Substitutions in a minibinder against mouse stromal cell-derived factor 2

An exposed isoleucine sits in a loop near the C-terminus of mouse stromal cell-derived factor 2, in a site ringed by charged side chains. The structures and binding effects described here were computed, and experiments might show something different.

Target sequence: SNMAVVTCGSVVKLLNTRHNVRLHSHDVRYGSGSGQQSVTGVTSVDDSNSYWRIRGKTATVCERGTPIKCGQPIRLTHINTGRNLHSHHFTSPLSGNQEVSAFGEEGEGDYLDDWTVLCNGPYWVRDGEVRFKHSSTDVLLSVTGEQYGRPISGQKEVHGMAQPSQNNYWKAMEGIFMKPSELLRAEVHHAEL

Starting 63-residue binder: MVEFILDSDDLDKLDDEEYEMFLEIMREGLREIAENGDDVDDEEFDRFMRRLERAVREILRRR

The two are predicted to dock like this:
């Protein structure tokens, strides 16, 4: 059977393919905008703060091992801090695009944590390019190259942008991948043919 | 450099509570690595991966 799909409950790194950075967060707040936990892009493959748990959208449970459909809204919960990838109409520090932050406590936040997975599906597949559209404000998770200075020199700003471009493609290639059930694997395989 | 991929059949055998136990072990390991600084060499990462694989087996064995 084909084991290439990305599933609920998986814990993944997310690679921005144009800028070769992985989505990162740690317990450092923005000094402007929302004041919430910062989200950045890092170049280190071994970075321990780049792991995100894939969950269903706010107020739902997506059963562990369920394949994620293109067009499905999800939450991404930062493993080390328990805060969810989040956005609101705040201005990002460097580019002036829409701020992307990490929000909540112990995996619980609000509906601004929902991100719609955009891909050429039916399913989000490992090593397949996807976009993450903020479900409430329609911006796409993006990197455009702006870098922070000291003390986090070399980390790149992650923000939301309305226009699709090469700057908003991401891949899941690393992490803990929960396999779908044998019945679901057969259905996924058929849909990929 | 070794990319971390864990998709073994043993993971699929964990129930939801056991998977949460496993994720807590992963989180503890990741936080320890983060406390040691920005650099992680291949051997340190290999030890972390083996620690997670053992954790899955130990959780299953305790049933």
């Amino acid at each position: 059977s084909n084991m290439a799909v990305v599933t609920c409950g998986s814990v993944v790194k997310l690679l921005n393919t144009r800028h070769n950075v992985r989505l990162h967060s740690h317990d450092v707040r923005y000094g402007s905008g929302s004041g919430q936990q910062s989200v950045t892009g890092v170049t280190s493959v071994d970075d321990s703060n780049s792991y995100w748990r894939i969950r269903g959208k706010t107020a739902t449970v997506c059963e562990r091992g369920t394949p994620i459909k293109c067009g499905q809204p999800i939450r991404l919960t930062h493993i080390n801090t328990g805060r969810n990838l989040h956005s609101h109409h705040f201005t990002s520090p460097l580019s002036g695009n829409q701020e992307v932050s990490a929000f909540g406590e112990e995996g619980e936040g609000d509906y601004l944590d929902d991100w719609t997975v955009l891909c050429n599906g039916p399913y989000w597949v490992r090593d397949g390019e996807v976009r993450f559209k903020h479900s409430s404000t329609d911006v796409l998770l993006s990197v455009t190259g702006e870098q922070y200075g000291r003390p986090i020199s070399g980390q790149k700003e992650v923000h939301g942008m309305a226009q699709p471009s090469q700057n908003n493609y991401w891949k899941a290639m690393e992490g803990i991948f929960m396999k779908p059930s044998e019945l679901l694997r057969a259905e996924v395989h058929h849909a990929e043919l | 450099m070794v990319e971390f991929i864990l998709d073994s059949d043993d993971l699929d055998k964990l129930d939801d509570e056991e998977y949460e136990m496993f994720l807590e072990i992963m989180r503890e390991g990741l936080r320890e690595i983060a406390e040691n600084g920005d650099d992680v060499d291949d051997e340190e990462f290999d030890r972390f991966m083996r620690r997670l694989e053992r954790a899955v087996r130990e959780i299953l064995r305790r049933r």

That isoleucine, target Ile176, lay against the binder's N-terminal loop and first two helices. Every substitution below was made in the binder, on the best design so far.

Step 1 combined Asp10Ala, Asp16Asn, Glu20Asp and Phe45Lys. Asp10 had no stable contact, second-helix Asp16 and Glu20 paired with target Arg64 and Arg53, and third-helix Phe45 grazed target Asp46 and Tyr51. The variant came out far behind in the prediction. Asp20 kept its salt bridge and Lys45 gained one to target Asp46, while Asn16 made only a hydrogen bond to target Arg64, a possible cost.

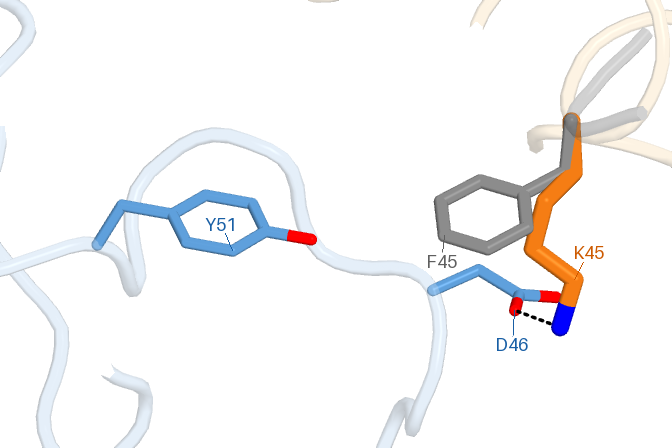
Phe45Lys beside target Asp46 and Tyr51, with the old side chain gray, the new one orange and target residues blue. Dashes in these pictures mark polar contacts in a single prediction; the text goes by what most predictions agree on, which may be fewer bonds.

Step 2 made Asp7Glu, Asp9Pro and Asp16Asn, altering acids paired with target Arg126, Lys179 and Arg64, respectively. Predicted affinity was lower. Of those salt bridges only the first survived, and Glu7 lost Asp7's contacts with target Phe177 and Lys179. Removing acids from this basic rim probably hurt.

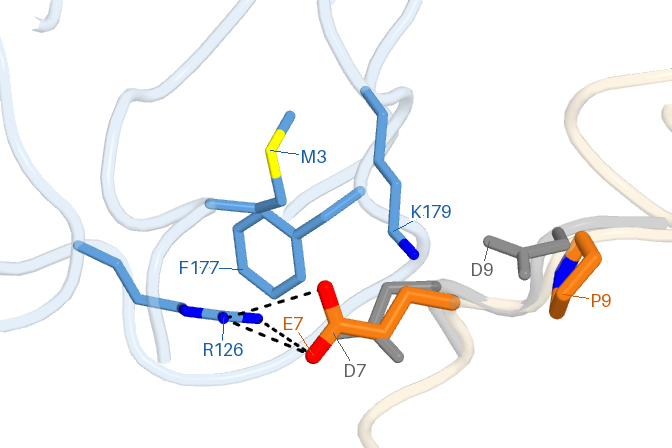
Asp7Glu and Asp9Pro with target Met3, Arg126, Phe177 and Lys179.

Step 3 introduced Phe4Leu, Tyr19Met, Leu23Asp and Val40Leu. On the target, the phenylalanine had touched Tyr51, Gly175 and Ile176, the tyrosine Gly9, Arg64 and Met178, the leucine Arg53, and the valine Asp46. The design was far less likely to bind, by the model, and could not be placed reliably. Losing two interface rings may have contributed.

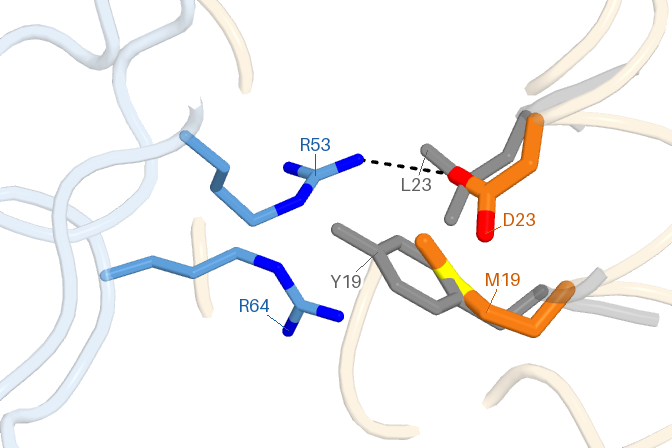
Tyr19Met and Leu23Asp near target Arg53 and Arg64, with the old binder overlaid on the new pose.

Step 4 paired Asp7Glu, at the loop acid facing target Arg126, with Glu35Lys, away from the interface. Predicted affinity was essentially unchanged, and neither was kept. Glu7 held the salt bridge despite losing a backbone hydrogen bond to target Lys179, suggesting that either acid served.

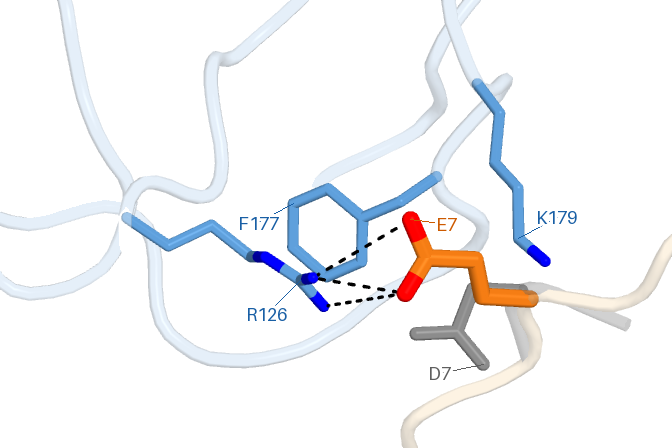
Asp7Glu with target Arg126, Phe177 and Lys179.

In step 5, Leu6Phe accompanied Asp7Glu and Asp9Pro. Leu6 had rested against target Ile176, its backbone hydrogen-bonded to target Gly175 and Phe177. The predicted effect was strongly negative. Phe6 preserved those contacts, but Pro9 again gave up the salt bridge to target Lys179. Proline, which also constrains the backbone, was a plausible cause, though never tested alone.

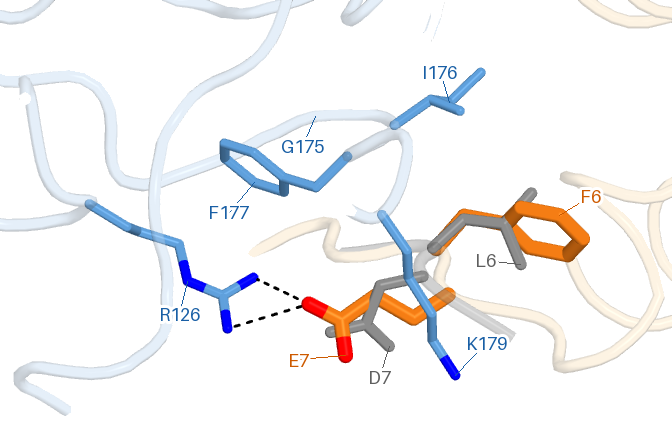
Leu6Phe and Asp7Glu with target Arg126, Gly175, Ile176, Phe177 and Lys179.

Step 6 placed Glu20Tyr and Arg27Met in the second helix, where Glu20 paired with target Arg53 and Arg27 hydrogen-bonded to the backbone of target Ile79. The variant underperformed in silico. Tyr20 traded the salt bridge for a hydrogen bond and packing, while Met27 lay against target Ser48, Tyr51 and Ile79. The added packing apparently did not repay the lost polar interactions.

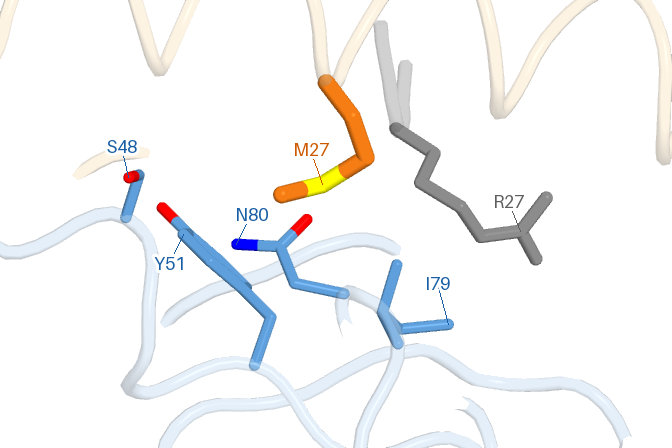
Arg27Met with target Ser48, Tyr51, Ile79 and Asn80.

Step 7 changed the same helix with Arg27Phe, Arg31Thr, Ile33Thr and Ala34Leu. The arginines had bonded to the target backbone at Ile79 and Asn80, and the other two sat by target Ser48. It came out behind in the prediction. Phe27 reached target Ile176 while binder Phe4, Leu11 and Phe22 lost touch with it, so the new ring may have displaced existing packing.

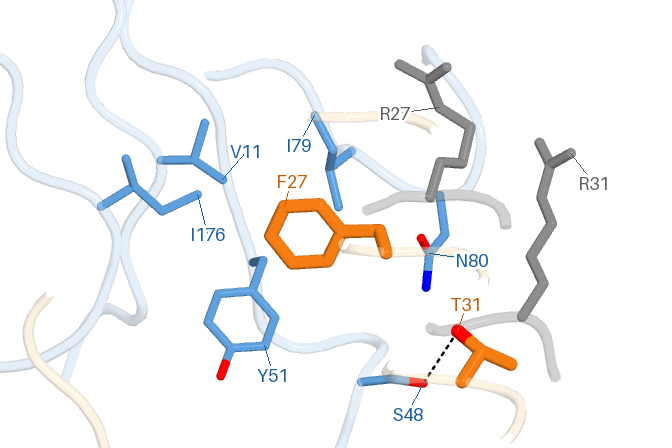
Arg27Phe and Arg31Thr with target Val11, Ser48, Tyr51, Ile79, Asn80 and Ile176.

Step 8 tried Leu6Val, Asp16Tyr and Phe22Arg. Leu6 and Phe22 had both touched target Ile176, and Asp16 had paired with target Arg64. Predicted affinity was much lower, and no dependable binding geometry emerged. A shorter side chain and a charge probably suited the nonpolar patch poorly, although the missing acid could also have mattered.

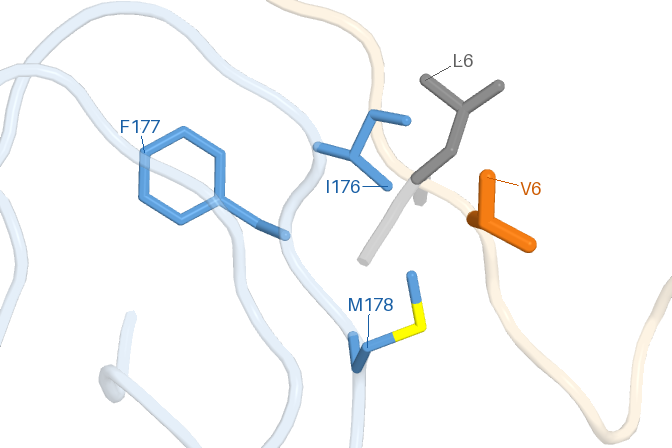
Leu6Val near target Ile176, Phe177 and Met178, with the old binder overlaid on the new pose.

Step 9 joined Met1Gly to Leu6Phe and Glu20Asp. Met1 had lain against target Val45 and Asp46, Leu6 against target Ile176, and Glu20 against target Arg53. The predicted effect was negative. Phe6 and Asp20 retained their partners, but Gly1 made little contact and binder Leu11 and Met26 lost some packing, leaving no single clear cause.

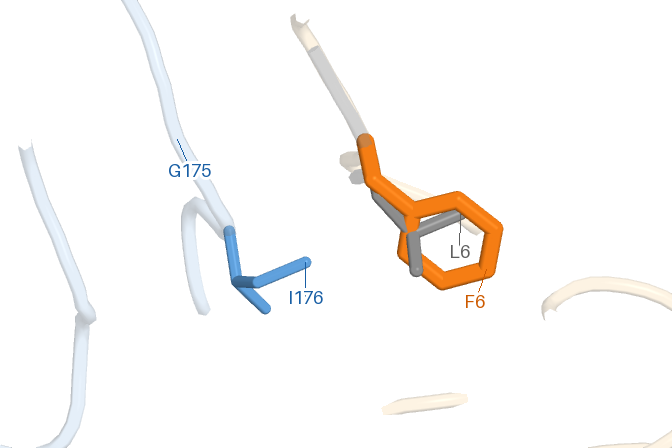
Leu6Phe with target Gly175 and Ile176.

Step 10 made Arg27Lys, beside target Ile79, and Arg62Glu, outside the interface. The variant came out about level in the prediction and was not adopted. Lys27 touched target Ile79 and Asn80 without the backbone hydrogen bond, which suggested that this bond was dispensable.

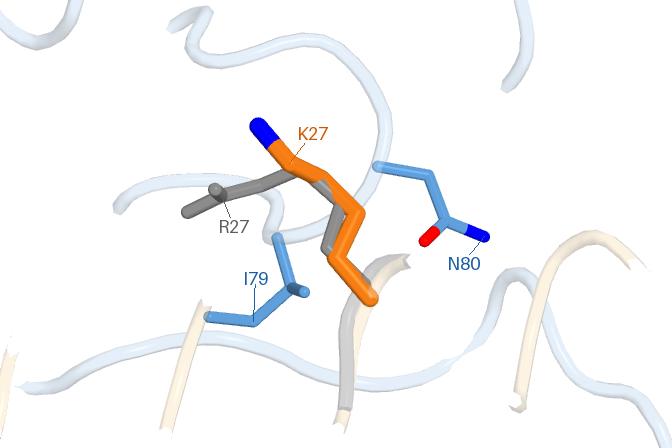
Arg27Lys with target Ile79 and Asn80.

Step 11 combined Met1Asn, Asp12Leu, Glu20Trp and Ala34Leu. First-helix Asp12 had engaged target Lys179 and Arg185, and Glu20 target Arg53, while Met1 and Ala34 bordered the target loop around Asp46. By the model, the design was far less likely to bind. Its placement was too uncertain to interpret, though a bulky tryptophan could not have kept the salt bridge to target Arg53.

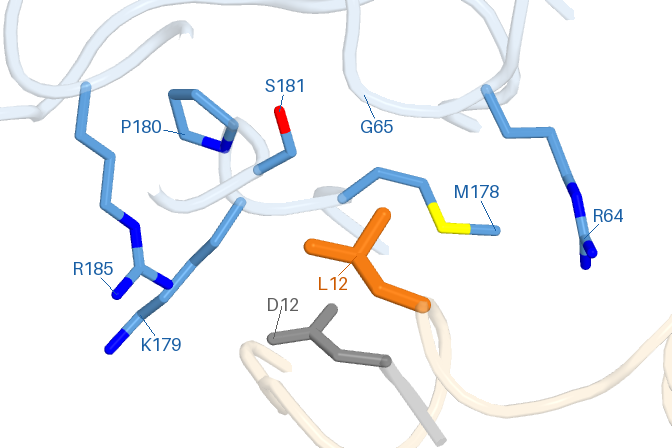
Asp12Leu with target Arg64, Gly65, Met178 to Ser181, and Arg185.

Step 12 introduced Ser8Gln, Leu14Glu and Phe22Ile. Ser8 had brushed target Lys179, the Leu14 backbone had bonded to target Arg64, and Phe22 had touched target Ile176. The predicted effect was roughly neutral, so the starting sequence remained the best design so far. The binder shifted, with Gln8 hydrogen-bonding to target Arg64 and Lys179 while Glu14 and Ile22 largely disengaged. Gains and losses may have cancelled.

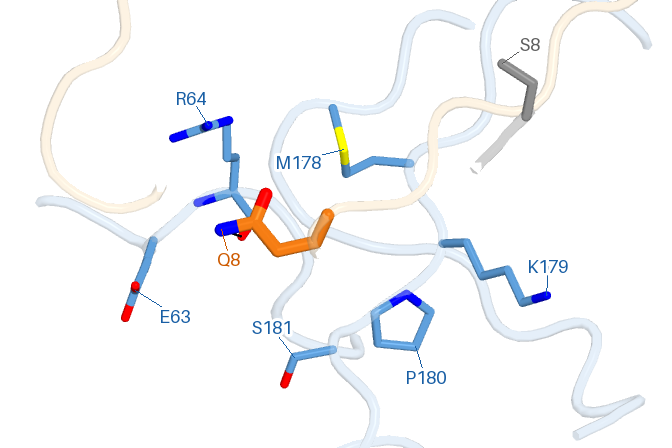
Ser8Gln near target Glu63, Arg64 and Met178 to Ser181, with the old binder overlaid on the new pose.

Step 13 combined Met1Gly, Asp12Leu, Met26Phe and Asp39His. Met1 had touched target Val45 and Asp46, Asp12 target Lys179 and Arg185, and second-helix Met26 target Val11, Tyr51 and Ile176, while Asp39 had no stable partner. Predicted affinity was much higher, and all four were carried forward. Leu12 settled against target Met178 and Ser181, binder Asp9 took over the salt bridge to target Arg185, and Phe26 met target Tyr51, Ile79 and Ile176. Gly1 and His39 made only glancing contact. Better nonpolar packing was the likely reason, but no substitution was isolated, and Leu12 had not been enough in step 11.

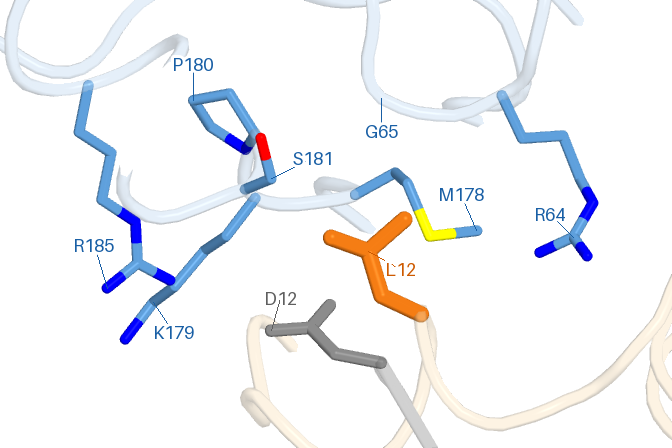
Asp12Leu among target Arg64, Gly65, Met178 to Ser181, and Arg185.

Step 14 applied Arg27Tyr and Asp38Ser to this design. Arg27 touched target Ile79, and loop residue Asp38 now hydrogen-bonded to target Ser48 while lying near target Asp47. The variant underperformed badly in silico and was dropped. Tyr27 still touched target Ile79, but Ser38 made no lasting contact. The lost hydrogen bonds may have outweighed any relief of charge repulsion, and position 27 had again lost its positive charge.

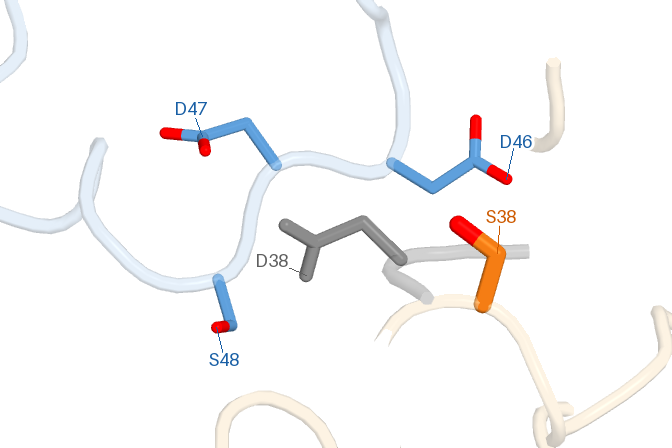
Asp38Ser with target Asp46, Asp47 and Ser48.

Step 15 revisited Leu6Phe and Glu20Asp, at residues facing target Ile176 and Arg53. The pair came out slightly ahead in the prediction and was kept. Both positions retained their contacts, and binder Leu23 gained packing against target Val11, perhaps reflecting a snugger fit. Both had featured in losing variants, so any benefit seemed to depend on the surrounding sequence.

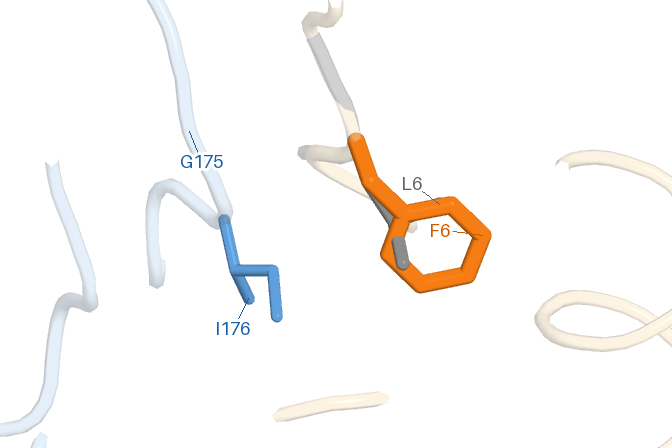
Leu6Phe beside target Gly175 and Ile176.

Step 16 made Asp7Glu, Asp15Thr and Phe45Lys. Asp7 paired with target Arg126, the Asp15 backbone bonded to target Arg64, and Phe45 had no stable contact. The variant slightly outperformed the best design so far in silico and replaced it. Glu7 and Thr15 preserved those interactions, Lys45 formed a salt bridge with target Asp46, and binder Leu12 reached target Pro180. The new charge pair may have helped, although it had not rescued step 1.

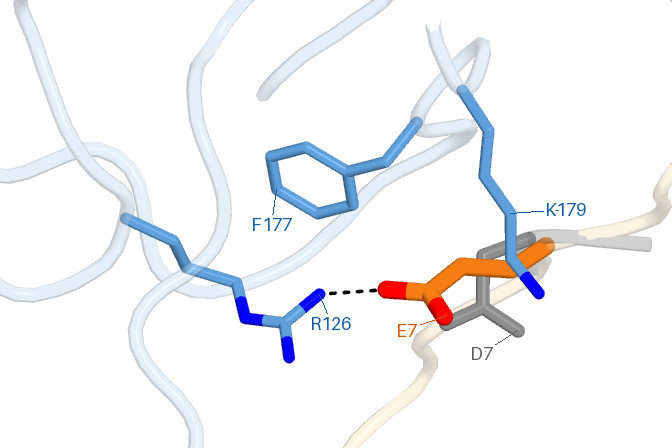
Asp7Glu beside target Arg126, Phe177 and Lys179.

The step 16 design was the best overall, far ahead of the start in the prediction and with a confidently modelled interface. It carried Met1Gly, Leu6Phe, Asp7Glu, Asp12Leu, Asp15Thr, Glu20Asp, Met26Phe, Asp39His and Phe45Lys.

Final sequence: GVEFIFESDDLLKLTDEEYDMFLEIFREGLREIAENGDHVDDEEKDRFMRRLERAVREILRRR

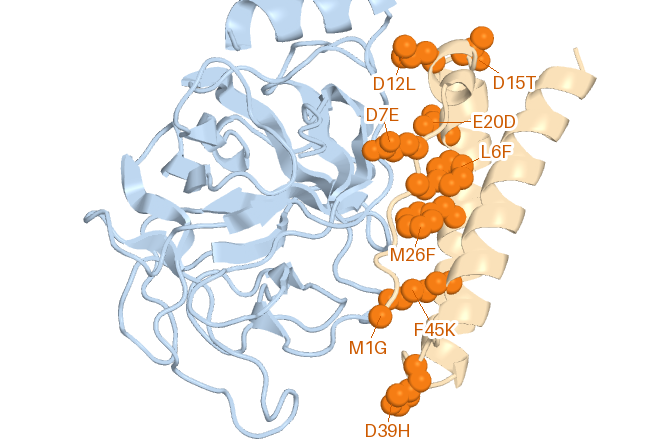
The final complex, with the target pale blue, the binder pale orange and side chains that differ from the start as orange spheres.

Since substitutions always came in groups, preferences at single positions remained inferences. The predictions favored a nonpolar core, with binder Phe4, Phe6, Phe22 and Phe26 around target Ile176, binder Leu12 and Tyr19 against target Met178, and the backbone of binder positions 4 and 6 bonded to the target's Gly175 to Phe177 stretch. Around this core they favored acids at binder positions 7, 9, 16 and 20, facing target Arg126, Lys179, Arg64 and Arg53, along with a basic residue at 27, hydrogen-bonding aspartate at 38 and possibly lysine at 45. They disfavored combinations that put proline at 9, neutralized 16, 20 or 27, removed the rings at 4 and 19, or placed a charge at 22 or 23.